The target is the acyl carrier protein of Campylobacter.

Target sequence: MQEITEILQSVRGDIDFTNATNLVSDGIITSFDILQIVMKLEEEFDIEIEPQYIEPENFNSAKAIKEMIEKLKNAN

Starting minibinder sequence: SDPRAIKRVEKEAKEFLKEIVPGDKEKQRQGVELFNNVVDVLKNGATEKKLEKIKKQPEETSDDPDKALHGLLKLAKMPLMAL

Predicted complex (target, then binder):
Amino acid sequence: MQEITEILQSVRGDIDFTNATNLVSDGIITSFDILQIVMKLEEEFDIEIEPQYIEPENFNSAKAIKEMIEKLKNAN
Amino acid sequence: SDPRAIKRVEKEAKEFLKEIVPGDKEKQRQGVELFNNVVDVLKNGATEKKLEKIKKQPEETSDDPDKALHGLLKLAKMPLMAL
């Protein structure tokens, strides 16, 4: 969780991601932010984020992002 | 990486762009350039200059810049090994 919030803050340092929700749904982060987040997450966790995961439900909070990463790490 | 798979995804990006900017071939061409830039940063890594260009290009390409970039991002992430 700590490493995920650090990655998110490296993209959007103006946002406190600890308890933020509806980040995509409320327009708080943009598709440009998501592009940067995807690149950083893939590098950090050595995963590939497939297109079906690039949806609001997976990026609306740090918790949602963590759950997505765990699912991708467990999918061989 | 299969160069033929990249060409097929580029074709899908062109079809997406025809849907979101119908009848405007110059904006469609600008959208293809944006797509190629997105593919480049995802494949080869980003620089500040490449990211700044990707940030600005959608506003020149579409009346709904965020939707345009979202669609092109998903297309750039399509599994290339499925072919």
């Amino acid at each position: 969780m700590q490493e995920i919030t650090e990655i998110l803050q490296s993209v959007r340092g103006d946002i406190d991601f600890t308890n933020a929700t509806n980040l995509v749904s409320d327009g708080i982060i943009t598709s440009f932010d998501i592009l940067q987040i995807v690149m950083k997450l893939e590098e950090e966790f050595d995963i590939e984020i497939e297109p079906q995961y690039i949806e609001p439900e997976n990026f609306n909070s740090a918790k949602a992002i963590k759950e997505m990463i765990e699912k991708l790490k467990n999918a061989n | 990486s299969d160069p033929r798979a990249i060409k097929r995804v580029e074709k899908e990006a062109k079809e997406f762009l025809k849907e979101i900017v119908p009848g405007d071939k110059e904006k469609q061409r600008q959208g293809v350039e944006l797509f190629n830039n997105v593919v480049d940063v995802l494949k080869n890594g980003a620089t500040e200059k490449k990211l700044e260009k990707i940030k600005k290009q959608p506003e020149e390409t579409s009346d709904d810049p965020d939707k345009a970039l979202h669609g092109l991002l998903k297309l750039a992430k399509m599994p290339l090994m499925a072919l």

All structures and outcomes here are computed predictions, and no binding was measured.

The first design makes the substitutions L69F/L73I/K77Y in the starting binder, our initial reference, and computed binding goes down sharply. In the reference, L69 lies against target S31 and F32, L73 against target L35 and I54, and K77 forms a salt bridge with target E42. The variant has no reliable placement. Tyrosine cannot replace the charge, and the reshaped hydrophobic side chains may fit poorly, but these effects cannot be separated.

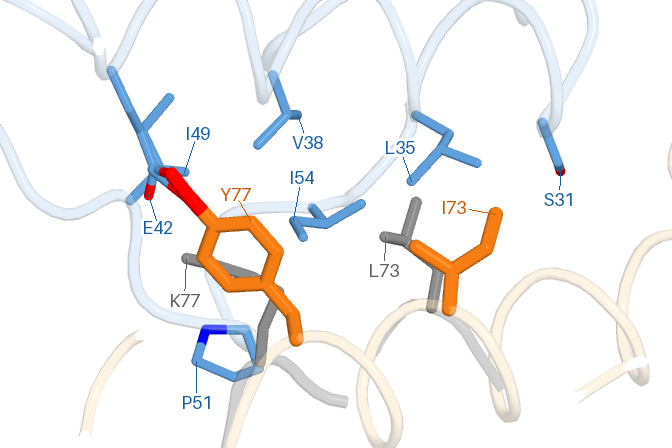
K77Y and L73I near target L35, E42 and I54, with old side chains gray, new ones orange and target residues blue. These views use one predicted model apiece and draw its polar contacts as dashes; the discussion ignores those that don't recur across predictions.

I54Y/D66I is predicted to be strongly deleterious. Binder D66 hydrogen-bonds to both the side chain and backbone of target S31, while binder I54 rests on target F32 and L35. No convincing complex emerges, plausibly because isoleucine has no polar side chain to offer the serine and tyrosine crowds a hydrophobic contact.

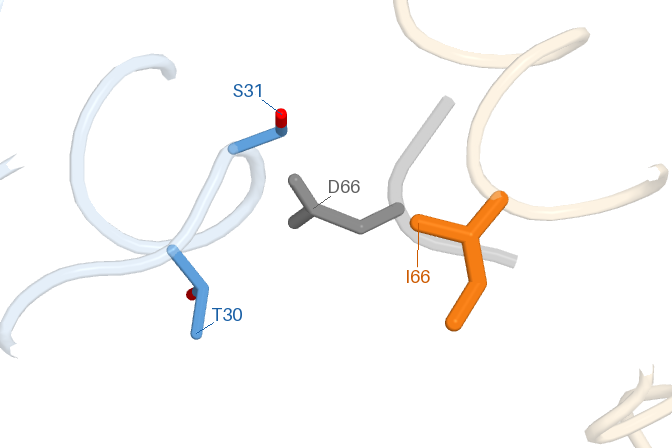
D66I laid onto the reference pose, beside target T30 and S31.

With L51T/D66N, computed binding falls steeply and the pose becomes uncertain. Threonine is shorter and more polar than binder L51, which meets target F32 and Q36. Asparagine keeps the size of D66 but exchanges an acceptor for a donor and removes the charge, which could disturb the bonds to target S31.

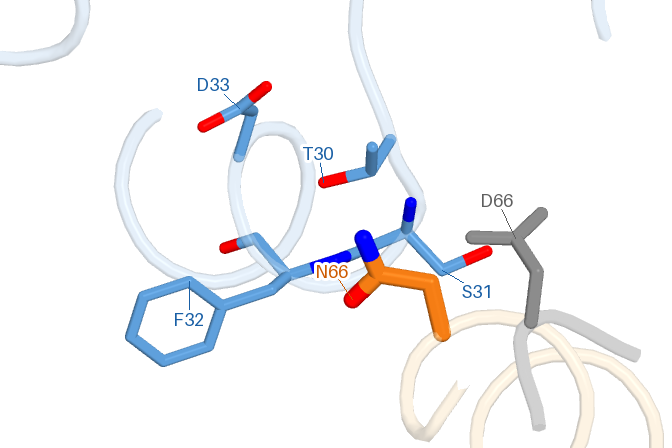
D66N overlaid on the reference pose, near target T30, S31, F32 and D33.

L73Y/K74E is expected to reduce affinity greatly. Binder K74 forms a salt bridge with target E55, so a glutamate would bring like charges together. Tyrosine also puts a large ring and a hydroxyl where L73 touches hydrophobic side chains. Either could explain why this design finds no dependable pose.

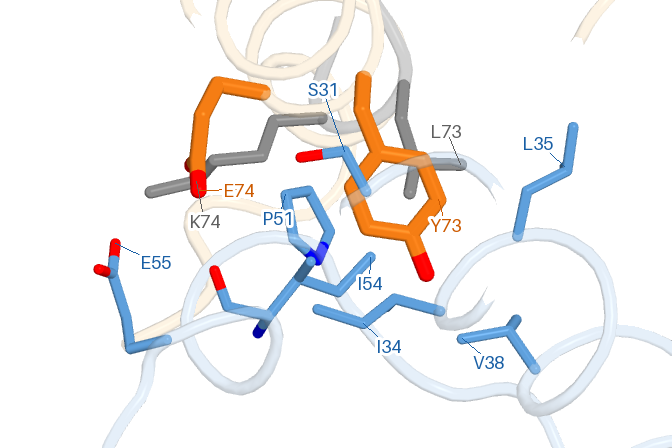
L73Y and K74E on the reference pose, with target L35, P51, I54 and E55.

The design A46L/L51N/L73I sends computed binding far down. All three positions make packing contacts in the reference, including loop residue A46 with target M39. The new contacts cannot be read reliably, so added bulk at 46, polarity at 51 and altered branching at 73 all remain possible causes.

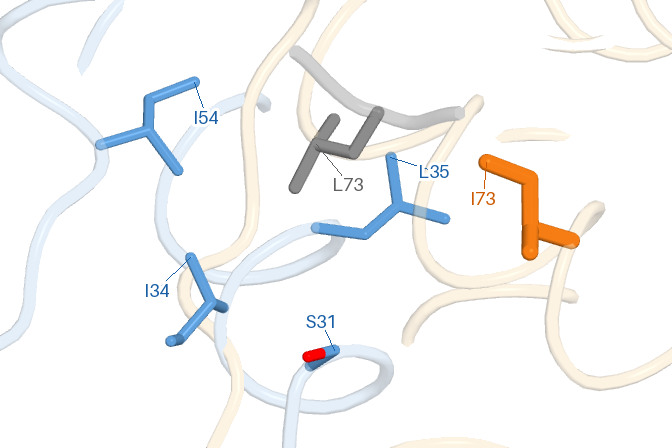
L73I placed on the reference pose, among target S31, I34, L35 and I54.

I54L/K74W is predicted to be deleterious. Binder L54 keeps the contact with target F32 but loses L35, and binder L51 loses target Q36. W74 hydrogen-bonds to the backbone of target P51, giving up the salt bridge to target E55 and the packing against target I54. The new bond apparently does not repay these losses.

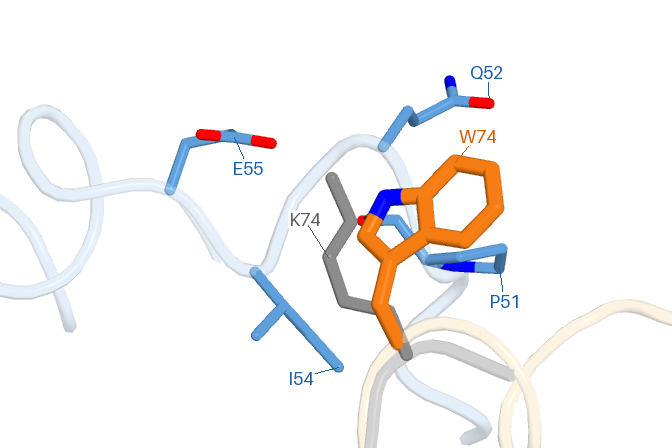
K74W beside target P51, Q52, I54 and E55.

With A13V/P58K, computed binding goes up, and this design becomes the reference. Binder position 13 has no lasting target contact before or after, but K58 reaches target F32, which the proline did not. Elsewhere, binder H70 gains a hydrogen bond to the backbone of target I54, and L73 gains target I34. Lysine's long aliphatic stem can lie against an aromatic ring, and removing a proline may steady the third helix, although a contribution from V13 cannot be excluded.

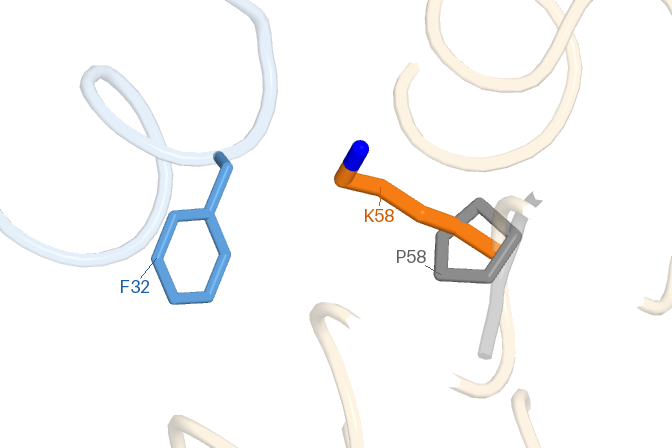
P58K next to target F32.

A46S/M81A is expected to reduce affinity substantially, and leaves no trustworthy pose. Serine adds a hydroxyl where binder A46 touches target M39, while M81 has no consistent target contact in the reference. These contacts do not explain so large a drop.

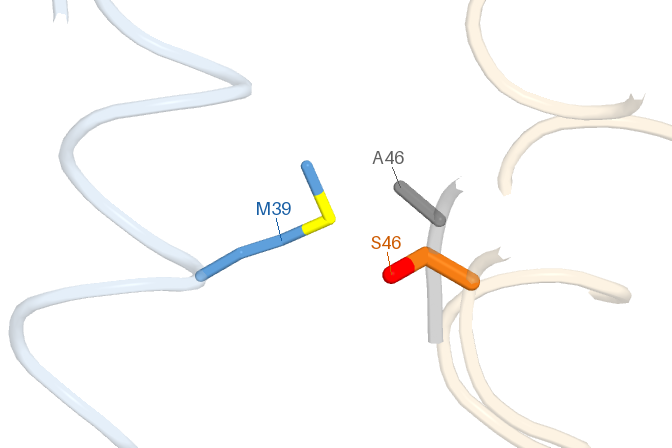
A46S superimposed on the reference pose, beside target M39.

For H70Y/M81K, computed binding goes down. Binder Y70 packs against target I34 and I54 and hydrogen-bonds to the backbone of target I54 and E55, while K81 only grazes target E48. The ring makes more contacts than histidine did, so the loss is unexplained, and a reminder that extra contacts need not improve a design.

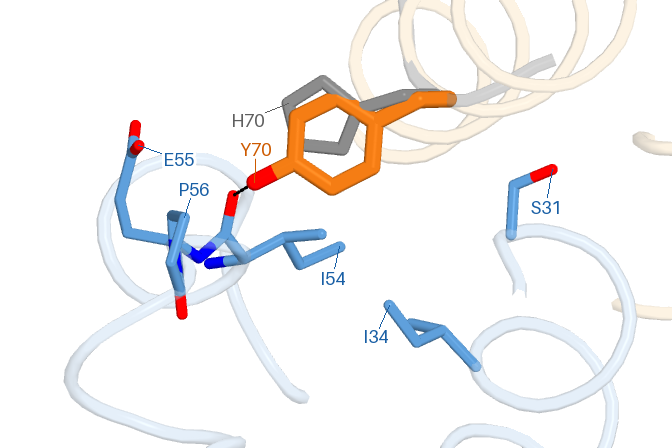
H70Y among target I34, I54, E55 and P56.

A46S/A68L/P79Y is predicted to be strongly beneficial, and all three substitutions join the reference. Binder S46 keeps the contact with target M39, so serine is tolerated in this background. Neither L68 nor Y79 touches the target consistently, yet binder M78 and M81 now settle against target P51, while K77 leaves target I54. Replacing a proline and enlarging an alanine may adjust the fourth helix to bring its end closer, but no substitution is tested alone.

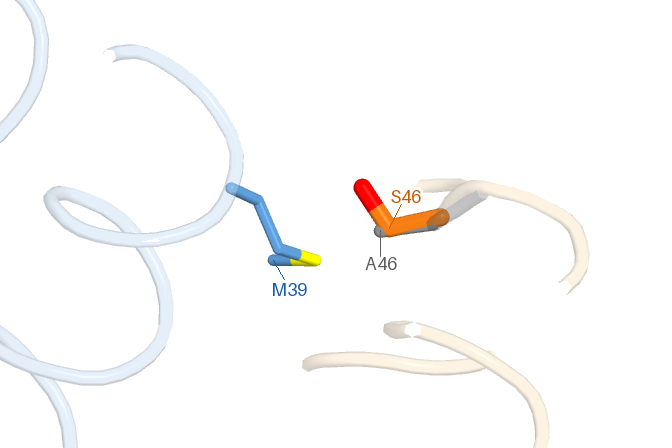
A46S beside target M39.

L51S/K58Y/M78V is expected to reduce affinity relative to this new reference. Binder Y58 and V78 retain their contacts with target F32 and P51, respectively. However, S51 only brushes target F32 and Q36, and L73 loses target I34. Serine is probably too small and polar to cover the surface that leucine did.

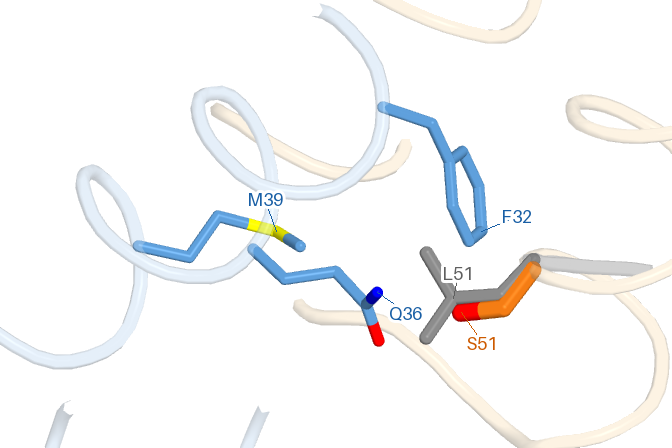
L51S near target F32, Q36 and M39.

With L69N/K74R/M78L, computed binding drops heavily and no clear pose remains. Asparagine would put a polar amide where binder L69 meets target S31 and F32, a likely cost. The other substitutions preserve charge or hydrophobicity, but both change shape next to target P51 and may contribute.

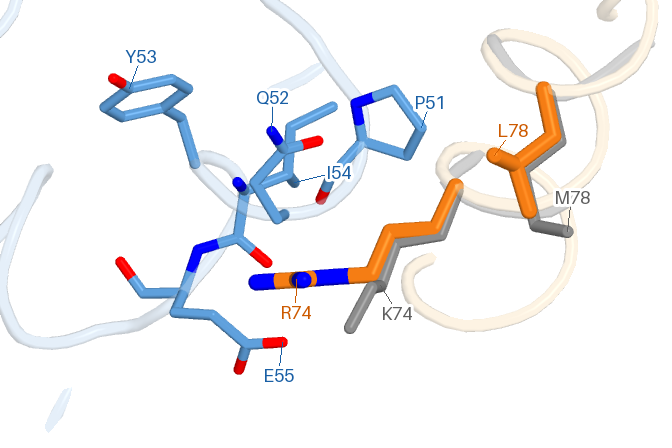
K74R and M78L laid onto the reference pose, near target P51, I54 and E55.

L42A/L73Y/K74R is predicted to be highly deleterious. Alanine shortens binder L42, which covers target L35, and tyrosine may overfill the space L73 occupies among target I34, L35 and I54. Arginine could in principle still pair with target E55, but the pose is too uncertain to tell.

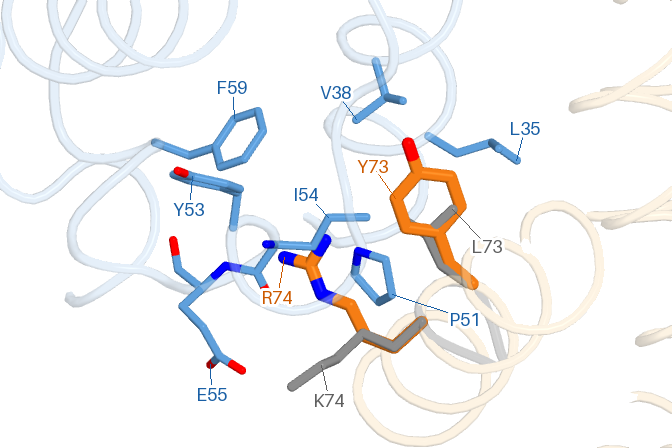
K74R and L73Y on the reference pose, with target L35, V38, I54 and E55.

M81A/L83Q is predicted to be roughly neutral, and the reference stays. Binder M81 lies against target E50 and P51, whereas A81 merely skims target E48. Position 83 has no stable contact either way. The methionine's packing therefore seems dispensable in this background.

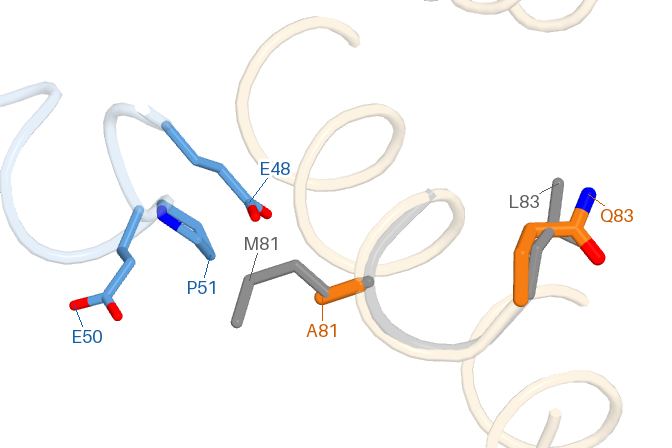
M81A and L83Q with target E48, E50 and P51.

Under S46G/L73K, computed binding goes down by a wide margin, with no reliable placement. Lysine would bring a charge into the hydrophobic patch of target I34, L35 and I54, where shedding its water should be costly. Glycine may also loosen the binder loop that meets target M39.

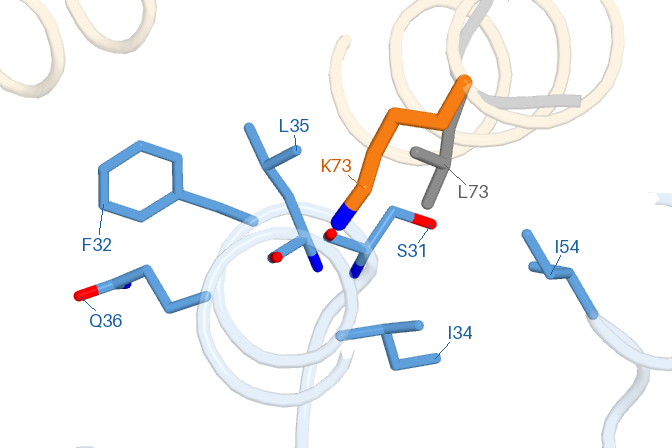
L73K overlaid on the reference pose, among target I34, L35 and I54.

K55Q/K77L is expected to reduce affinity severely. Leucine cannot keep the salt bridge from binder K77 to target E42, and glutamine offers less aliphatic surface than binder K55 presents to target F32. The lost charge pair is a plausible cause, though no firm pose is available to check.

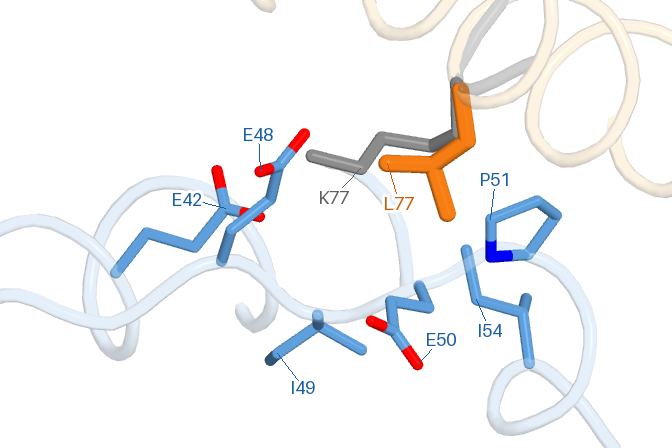
K77L placed on the reference pose, near target E42, I49 and P51.

D66M/L69V/M81E lowers computed binding greatly, and the binder shifts. M66 trades the hydrogen bonds with target S31 for packing against target V24, I54, E55 and P56. V69 leaves target F32 for I34, L35 and I54 while staying on S31, and E81 has no lasting contact. Binder V41 and L42 lose target L35, binder L34 gains target F32 and L35, and S46 moves from target M39 to E43. This suggests that D66 helps fix the binder's position, which new hydrophobic contacts do not make up for.

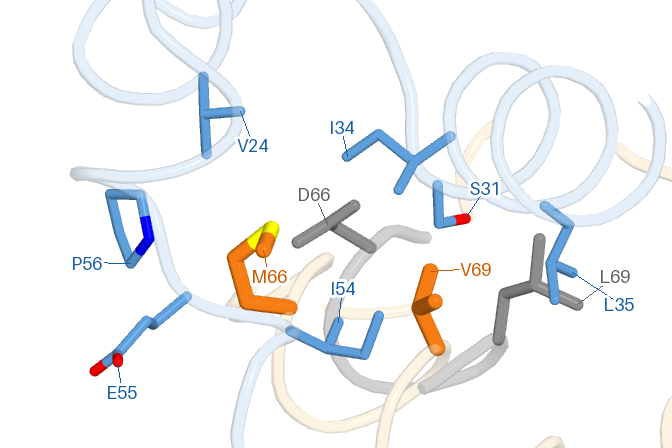
D66M and L69V, with the old binder laid onto the new pose, near target V24, S31, L35 and I54.

The best design overall carries A13V/A46S/P58K/A68L/P79Y. Its interface is confidently modelled, and its predicted binding is far better than that of the starting binder.

Final sequence: SDPRAIKRVEKEVKEFLKEIVPGDKEKQRQGVELFNNVVDVLKNGSTEKKLEKIKKQKEETSDDPDKLLHGLLKLAKMYLMAL

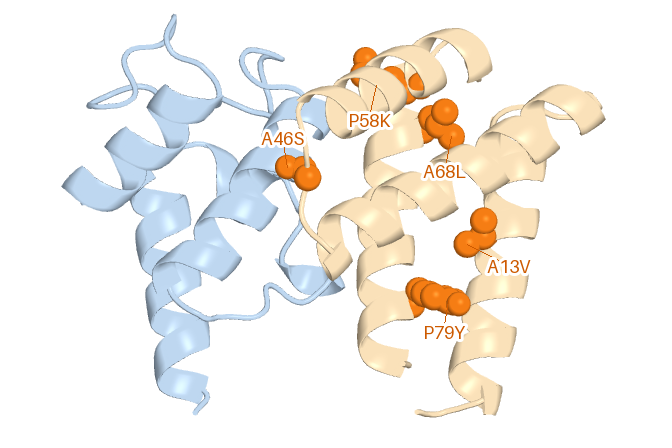
The final complex, with the target pale blue, the binder pale orange and side chains that differ from the start as orange spheres.

The predictions favor a binder that covers target F32, I34, L35, M39 and I54 with well-fitted aliphatic side chains, here binder V41, L42, L51, I54, L69 and L73. Around them, a small residue at binder 46 meets target M39, binder K55 and K58 lie against target F32, and M78 reaches target P51. The favored polar anchors are D66 for target S31, K74 for target E55 and K77 for target E42.

Both predicted gains keep the aliphatic core and these anchors while replacing a helical proline, at binder 58 or 79. Because substitutions always come in groups, rules for single positions remain inferences. With that caution, the predictions argue against aromatic or polar residues at binder 69 and 73, small polar residues at 51, and giving up the aspartate at 66 or the lysines at 74 and 77.